The target was a bacterial DUF1214 domain-containing protein.

Target sequence: MKLGTTISAALVGTALGLFATWLTVVRVAVPVGVENGPWRTDVGAGNPRSNPYTRARVALHGFLALNARETVYYTATHDSEGHPLEGRCVYEISGHDPDARWWSITAYGPDEFLIPNPANRYSVSKTTVAREPDGAFLVHVGGVNDGANWIPLGPGRFSLSLRLYNPGPRVVFDPAHVVLPTLKKVSCP

Starting binder sequence: KIIKIFTIIILEKKIKKLQEKMQEVQRKIRENDDDPEKLQKKMEKLEQKLKKLIKKLIIFIFIK

This is the structural model for those sequences.
Amino acid sequence: MKLGTTISAALVGTALGLFATWLTVVRVAVPVGVENGPWRTDVGAGNPRSNPYTRARVALHGFLALNARETVYYTATHDSEGHPLEGRCVYEISGHDPDARWWSITAYGPDEFLIPNPANRYSVSKTTVAREPDGAFLVHVGGVNDGANWIPLGPGRFSLSLRLYNPGPRVVFDPAHVVLPTLKKVSCP
Amino acid sequence: KIIKIFTIIILEKKIKKLQEKMQEVQRKIRENDDDPEKLQKKMEKLEQKLKKLIKKLIIFIFIK
């Protein structure tokens, strides 16, 4: 057996293994945290045995569960049908007030920062949404709009953060089953 | 090695200060102590600053 061939095969195998691990951590998300339709929250995901991707993602969102009784964050990266959110498309967020005293929905770009736009619009909230007589709301995400219920987008992928301020106890203890807005893709030009 | 540890301590102190500011905004939202839309804009800005610091911290921890 030639030593050079064995060493070369081992180096290639090690490099491929490290690359695959890196891709899994960085690119291919292992589903962690609690899912609720298209929304996901890390409430209760503070387990020390969580994979490094989960810990990094929780840290990137600002340790936003410092006190889940103060604020719970839900993040959507996919629509209600499981497709990635794409800024070239138009979406609708609809529903009634979630179980919280106050709430907001903010769009973030692929770098996880606010999406610059000429209107300086980044979010909608319980205070700003126009409502149907029954209290329901419908928010347009993306496209061209000038109404109160609109969040403009840029090109590329985006995510949505739903902030629930002073959430009810069911949000904290059973986040998978509380009623949250639906997120539907309407069109992609 | 020593520079890395010192940088981590500085970043953690900055992160703690930002978290304290965010907690104050949460208190004001809870108590209706200011316009909630103004407070949300402030929260968004603080979260962006925090995201920057956490990304720096992660890089120092994992890149070494």

All structures and effects described here were computed, resting on a model's assessment of the interface rather than on measurement.

The first step made four substitutions in the starting binder, Arg30→Phe + Asn32→Tyr + Glu44→Ser + Glu47→Trp, and computed binding went down sharply. Arg30 and Glu47 had formed salt bridges with the target's Glu70 and Arg163, while Asn32 and Glu44 had supplied hydrogen bonds. The model could not place the variant reliably, perhaps because so many polar contacts changed together. The starting design remained the reference, the best design so far.

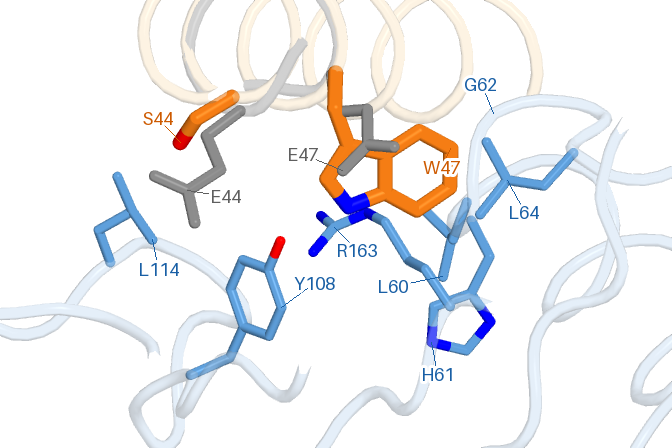
Glu47→Trp and Glu44→Ser overlaid on the earlier pose near target Tyr108, Leu114 and Arg163, with old side chains gray, new ones orange and target residues blue. Throughout, dashed lines are the polar contacts of just the one model drawn; the text goes by what most predictions agree on, which may be fewer bonds.

Step 2, Glu47→Phe + Gln48→Leu, was disfavored by the calculation. In the binder's second helix, Glu47 had hydrogen-bonded to target Tyr73 and Tyr108 besides pairing with Arg163, and Gln48 had rested against target Phe113 and Leu114. Phenylalanine can supply neither the charge nor those bonds, a possible reason why no dependable pose emerged.

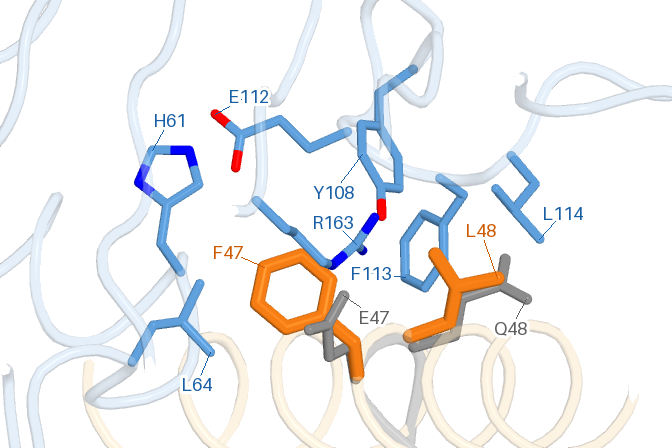
Glu47→Phe and Gln48→Leu overlaid on the earlier pose near target Tyr108, Phe113 and Arg163.

With Glu37→Leu alone in step 3, the binder was less likely to bind, by the model. The glutamate had lain against target Trp102, Thr127 and Thr128 and hydrogen-bonded to Ser125. The variant's placement was uncertain, but this hydroxyl-rich patch seemed a poor home for a hydrocarbon side chain.

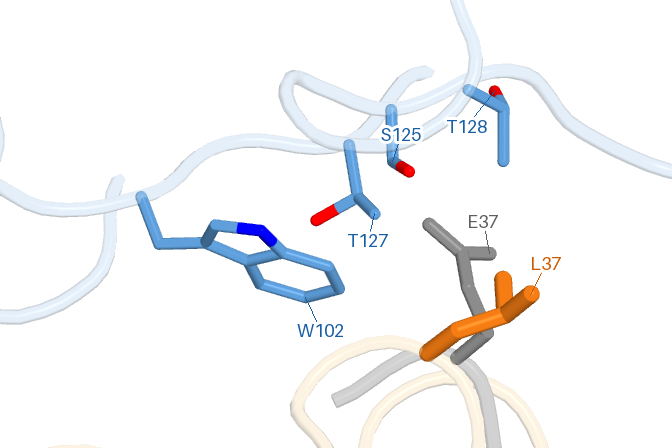
Glu37→Leu beside target Trp102, Ser125, Thr127 and Thr128.

Step 4 combined Gln19→Leu + Glu37→Gln + Gln40→Met + Glu44→Ala, and the predicted effect was strongly negative. Gln19 had only grazed target Phe63, but the other three had hydrogen-bonded to the target's strands, at Ser125, Ser104, Thr106 and Ser123. Disturbing this row of bonds may explain why the model found no convincing pose.

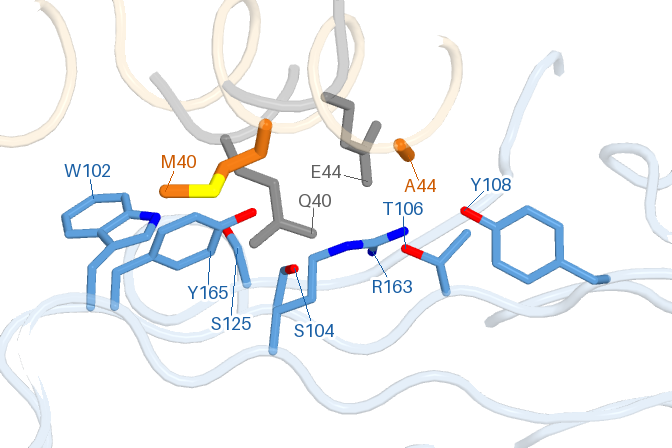
Gln40→Met and Glu44→Ala near target Trp102, Ser104 and Thr106.

Ile54→Leu, in step 5, left computed binding essentially unchanged. Isoleucine had touched target Ala59 and Leu60, whereas leucine touched Leu60 and Phe63. One hydrophobic contact apparently stood in for another, and the reference kept Ile54.

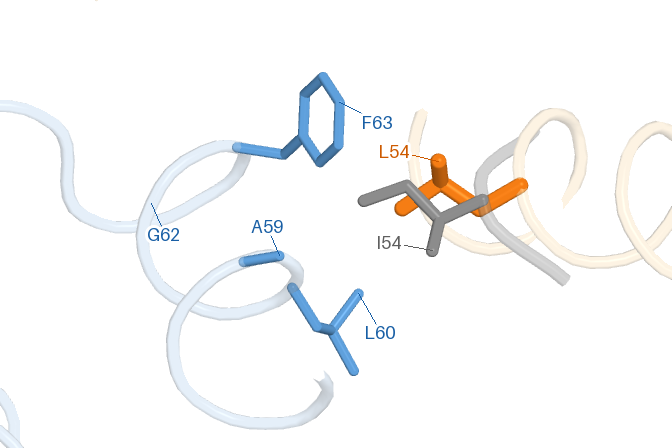
Ile54→Leu beside target Ala59, Leu60 and Phe63.

In step 6, Met22→Phe + Arg30→Tyr + Pro36→Ile + Leu50→Thr was predicted to destabilize the complex greatly. Met22 and Leu50 had made only glancing contacts. Arg30 had paired with target Glu70, and Pro36 had sat against target Trp102. With no trustworthy pose to inspect, the loss could not be traced to any one substitution.

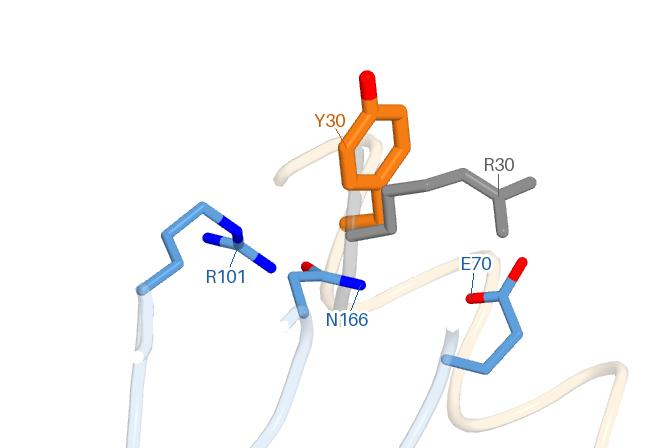
Arg30→Tyr overlaid on the earlier pose near target Glu70, Arg101 and Asn166.

Step 7 introduced Arg30→Pro + Leu50→Phe, and computed binding went up. Near the end of the first helix, Pro30 lay against target Arg101, Tyr165 and Asn166, with a backbone hydrogen bond to Arg101. Phe50 reached target Leu64, whereas leucine had hardly met the target. The binder shifted, losing some hydrogen bonds, and its Arg27 took over the salt bridge to target Glu70. That bridge therefore did not have to come from position 30. This variant became the reference.

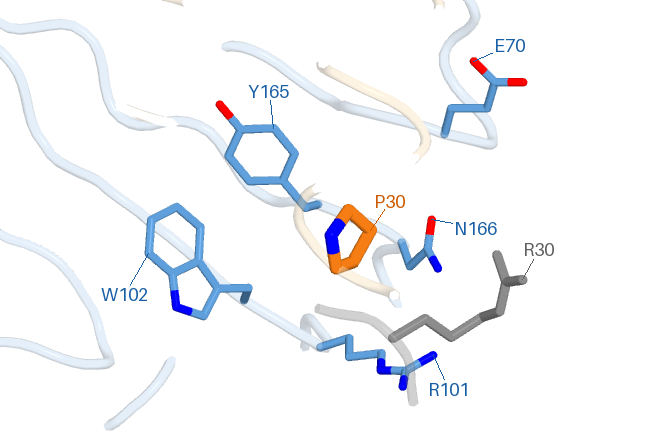
Arg30→Pro among target Glu70, Arg101, Tyr165 and Asn166.

The predicted effect of step 8, Phe50→Leu + Lys52→Gln, was negative. Gln52 touched target Phe113 just as lysine had, but Leu50 lost the contact with target Leu64 and found no lasting replacement. This suggested that the larger ring was useful at position 50, although the pair was not separated.

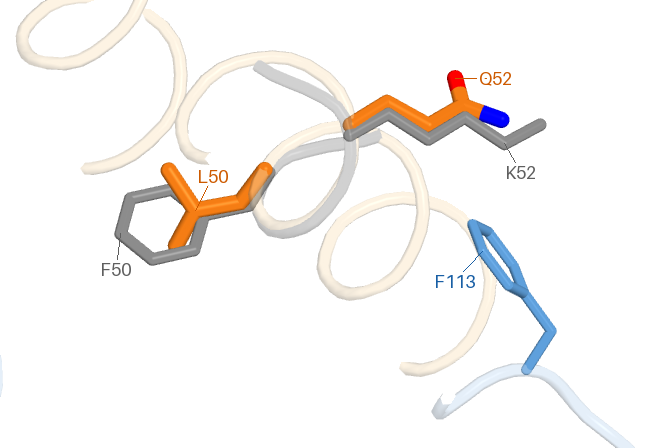
Lys52→Gln and Phe50→Leu with target Phe113, the old binder overlaid on the new pose.

Step 9, Pro36→Leu + Gln48→Tyr, lowered computed binding. Leu36 kept the contact with target Trp102 and added Tyr165. Tyr48, however, touched only target Phe113, giving up glutamine's packing against Leu114 and its hydrogen bond to that residue's backbone. The pose moved and binder Arg27 lost its salt bridge, so the added hydrophobic contact apparently did not repay the losses.

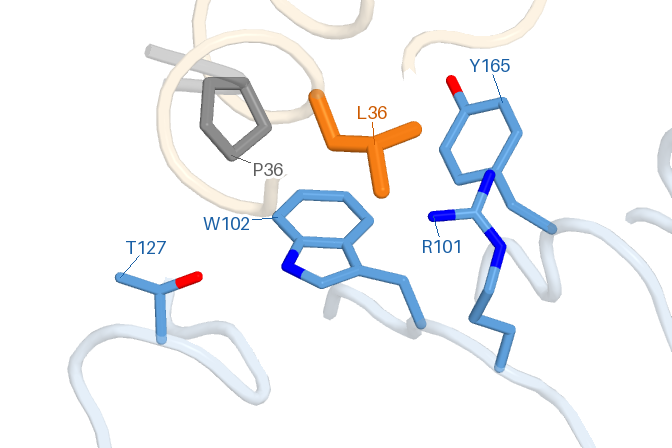
Pro36→Leu near target Trp102 and Tyr165.

The calculation disfavored step 10, Gln23→Tyr + Glu47→Trp + Gln48→Val + Lys51→Phe. Tyr23 traded target Leu66 for Asn67 and Glu70. Trp47 found room against target Tyr73 and Tyr108 but forfeited the salt bridge to Arg163. Val48 and Phe51 lost the hydrogen bonds to the backbones of target Leu114 and Glu112. New bonds formed elsewhere as the binder shifted, but packing seemed a poor substitute for these polar anchors.

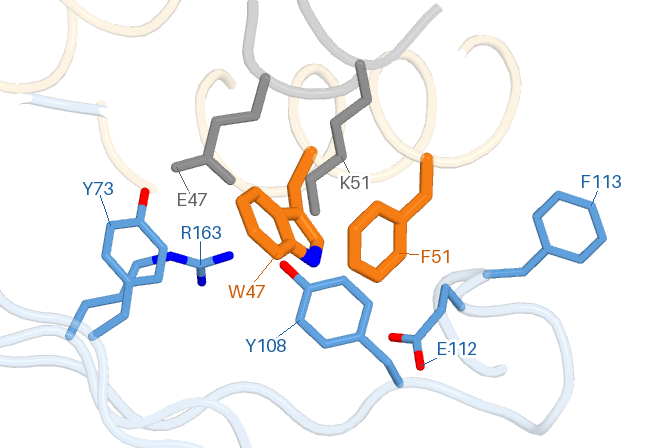
Glu47→Trp and Lys51→Phe near target Tyr73, Tyr108, Glu112 and Arg163.

Step 11 paired Arg27→Glu + Ile29→Met and was predicted to destabilize the complex. Met29 retained isoleucine's contacts with target Trp102 and Tyr165. Glu27 put a negative charge next to target Glu70, where arginine had made a salt bridge, and the pose shifted. Repulsion was the likelier cause of the decline.

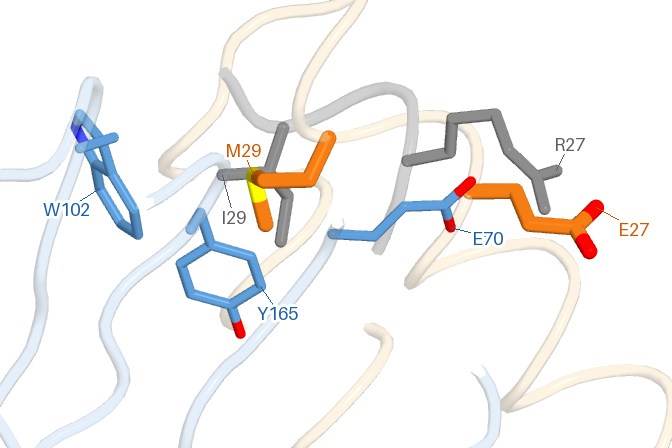
Ile29→Met and Arg27→Glu near target Glu70, Trp102 and Tyr165.

Gln40→His, made alone in step 12, was favored by the calculation. Glutamine had touched target Trp102 and hydrogen-bonded to Tyr165, while histidine packed against both Trp102 and Ser104. A flat, polar ring plausibly suited a site bordered by an aromatic side chain and a hydroxyl. His40 was carried into the new reference.

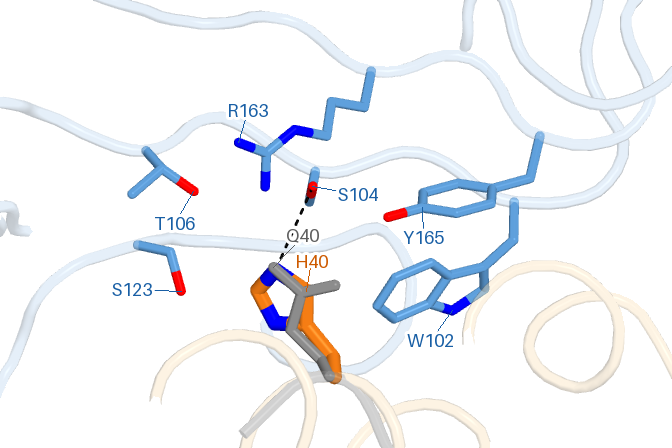
Gln40→His near target Trp102, Ser104 and Tyr165.

After step 13, Glu37→Asn + Gln48→Trp, the design was less likely to bind, by the model. Asn37 kept the hydrogen bond to target Ser125 but lost its charge and the contact with Thr128. Trp48, like tyrosine before it, held only target Phe113 and let go of Leu114. Binder Lys52 also parted from Phe113. Either substitution could have been responsible.

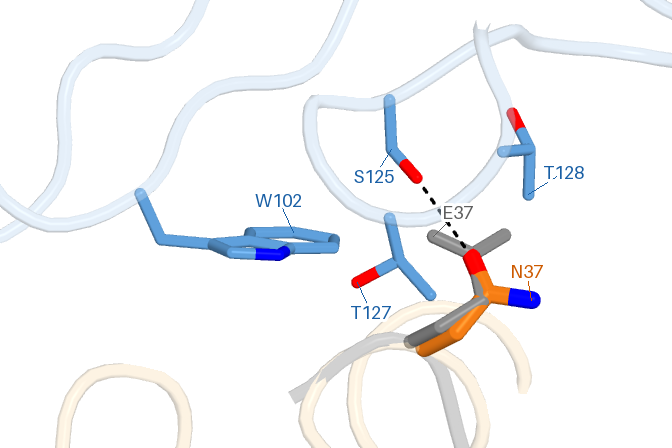
Glu37→Asn near target Ser125, Thr127 and Thr128, the old binder overlaid on the new pose.

Computed binding fell steeply in step 14, with His40→Ser + Glu44→Tyr + Glu47→Met + Lys51→Ala. These positions had run along one face of the second helix, meeting target Trp102, Ser123, Arg163 and Glu112, respectively. The model settled on no reliable pose, perhaps because so much of that face was altered.

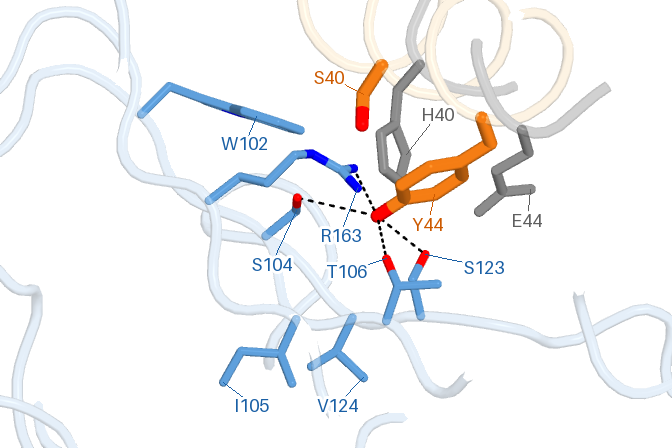
Glu44→Tyr and His40→Ser near target Trp102, Ser104, Thr106 and Ser123.

For step 15, Ile29→Gly + Glu44→Asp + Glu47→Leu, the predicted effect was large and negative. Glycine removed the side chain that had lain on target Trp102 and Tyr165, aspartate shortened the one that had reached Ser123, and leucine could not form a salt bridge with Arg163. The pose was uncertain, so these remained only possible causes.

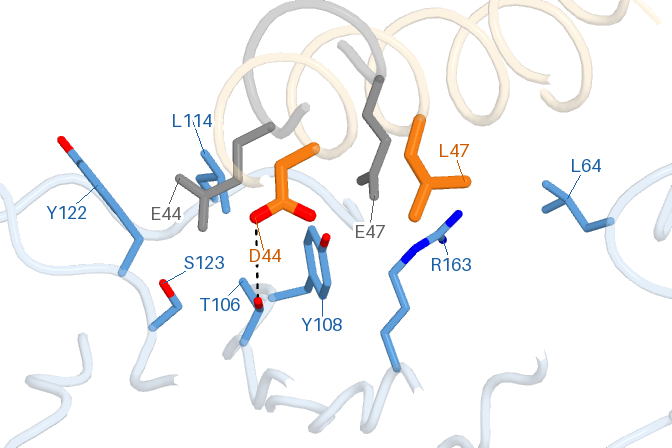
Glu44→Asp and Glu47→Leu near target Tyr108, Ser123 and Arg163.

Step 16, Pro30→Leu + Met43→Leu + Glu44→Leu + Gln48→Asp, was predicted to stabilize the complex. Leu30 kept target Tyr165 and exchanged Asn166 for Glu70 and Thr71. Leu43 brushed target Arg163 and Tyr165, where methionine had made no persistent contact. Leu44 gave up the hydrogen bond to target Ser123 and packed against Thr106 and Leu114, so that bond was evidently dispensable. Asp48 preserved glutamine's contacts, including the bond to the target's Leu114 backbone. As the pose shifted, binder Ile29 and Asn32 regained hydrogen bonds to target Arg101. All four substitutions entered the reference, with none individually credited.

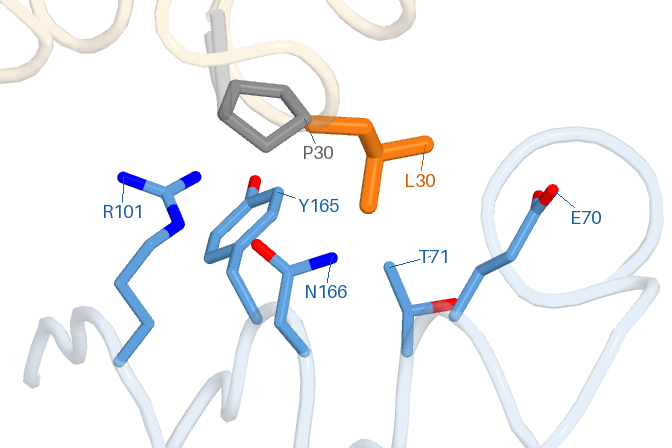
Pro30→Leu near target Glu70, Thr71 and Tyr165, the old binder overlaid on the new pose.

The single substitution Glu37→Arg in step 17 was heavily disfavored by the calculation. Arginine still touched target Thr127 and Thr128 but lost the hydrogen bond to Ser125. The binder moved, and its Gln26, Leu30 and Glu47 each lost a contact. A long, positive side chain seemed ill suited to a site that had accepted a carboxylate.

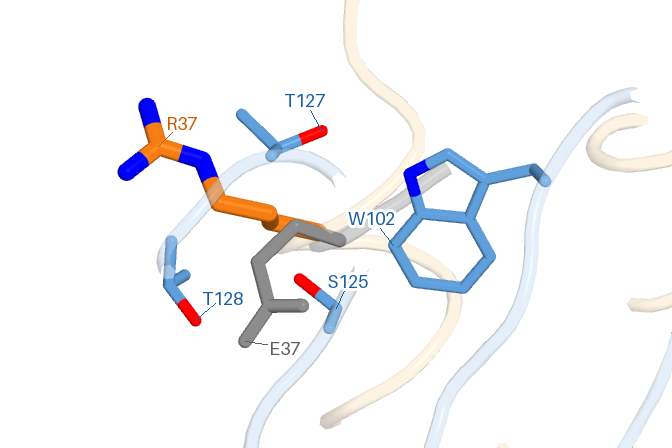
Glu37→Arg beside target Ser125, Thr127 and Thr128.

Step 18 brought Lys13→Glu + Glu37→Asp + Lys52→Met, and computed binding rose. Position 13 had no stable target contact before or after, and Met52 lay on target Phe113 as lysine had. Asp37 kept the negative charge and hydrogen-bonded to both target Ser125 and Thr127. Binder Arg27 also recovered its salt bridge with target Glu70. The shorter carboxylate was a plausible contributor, though it was not tried alone. All three substitutions were kept.

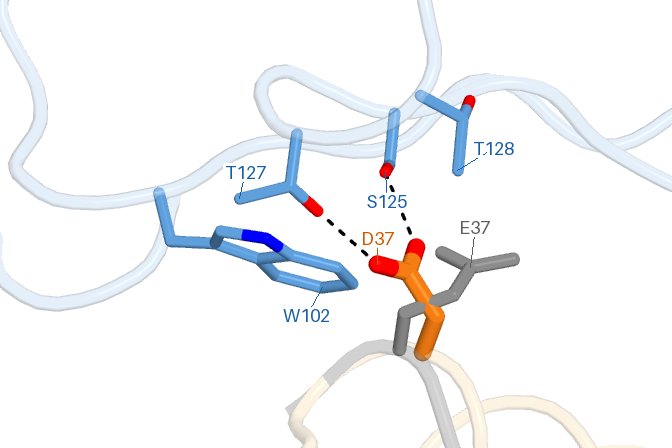
Glu37→Asp beside target Ser125, Thr127 and Thr128.

This variant was the best design of the run, with a confidently modelled interface and predicted binding far above that of the start.

Final binder sequence: KIIKIFTIIILEEKIKKLQEKMQEVQRKILENDDDPDKLHKKLLKLEDKFKMLIKKLIIFIFIK

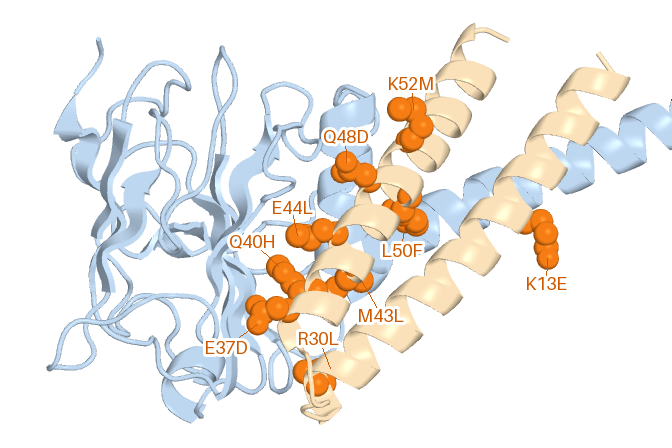
The final complex, with the target pale blue, the binder pale orange and side chains that differ from the start as orange spheres.

Taken together, the predictions favored a binder that combined well-placed polar anchors with hydrophobic packing. The anchors were a carboxylate at position 37 for target Ser125 and Thr127, Glu47 for target Arg163, and Arg27 for target Glu70. Aspartate or glutamine at position 48 and lysine at position 51 hydrogen-bonded to the target backbone at Leu114 and Glu112. Packing came from binder Ile29, Pro36 and His40 around target Trp102, with histidine the only gain isolated by a single substitution. The best design also placed leucines at positions 30 and 44 against target Tyr165 and Leu114, Met52 against Phe113, and Phe50 against Leu60.

The clearest predicted penalties were for leucine and especially arginine at binder position 37. On evidence from combined substitutions, the predictions also argued against a negative charge at position 27, aromatic residues at position 30, and hydrophobic replacements at positions 47, 48 and 51 that gave up their salt bridge or hydrogen bonds.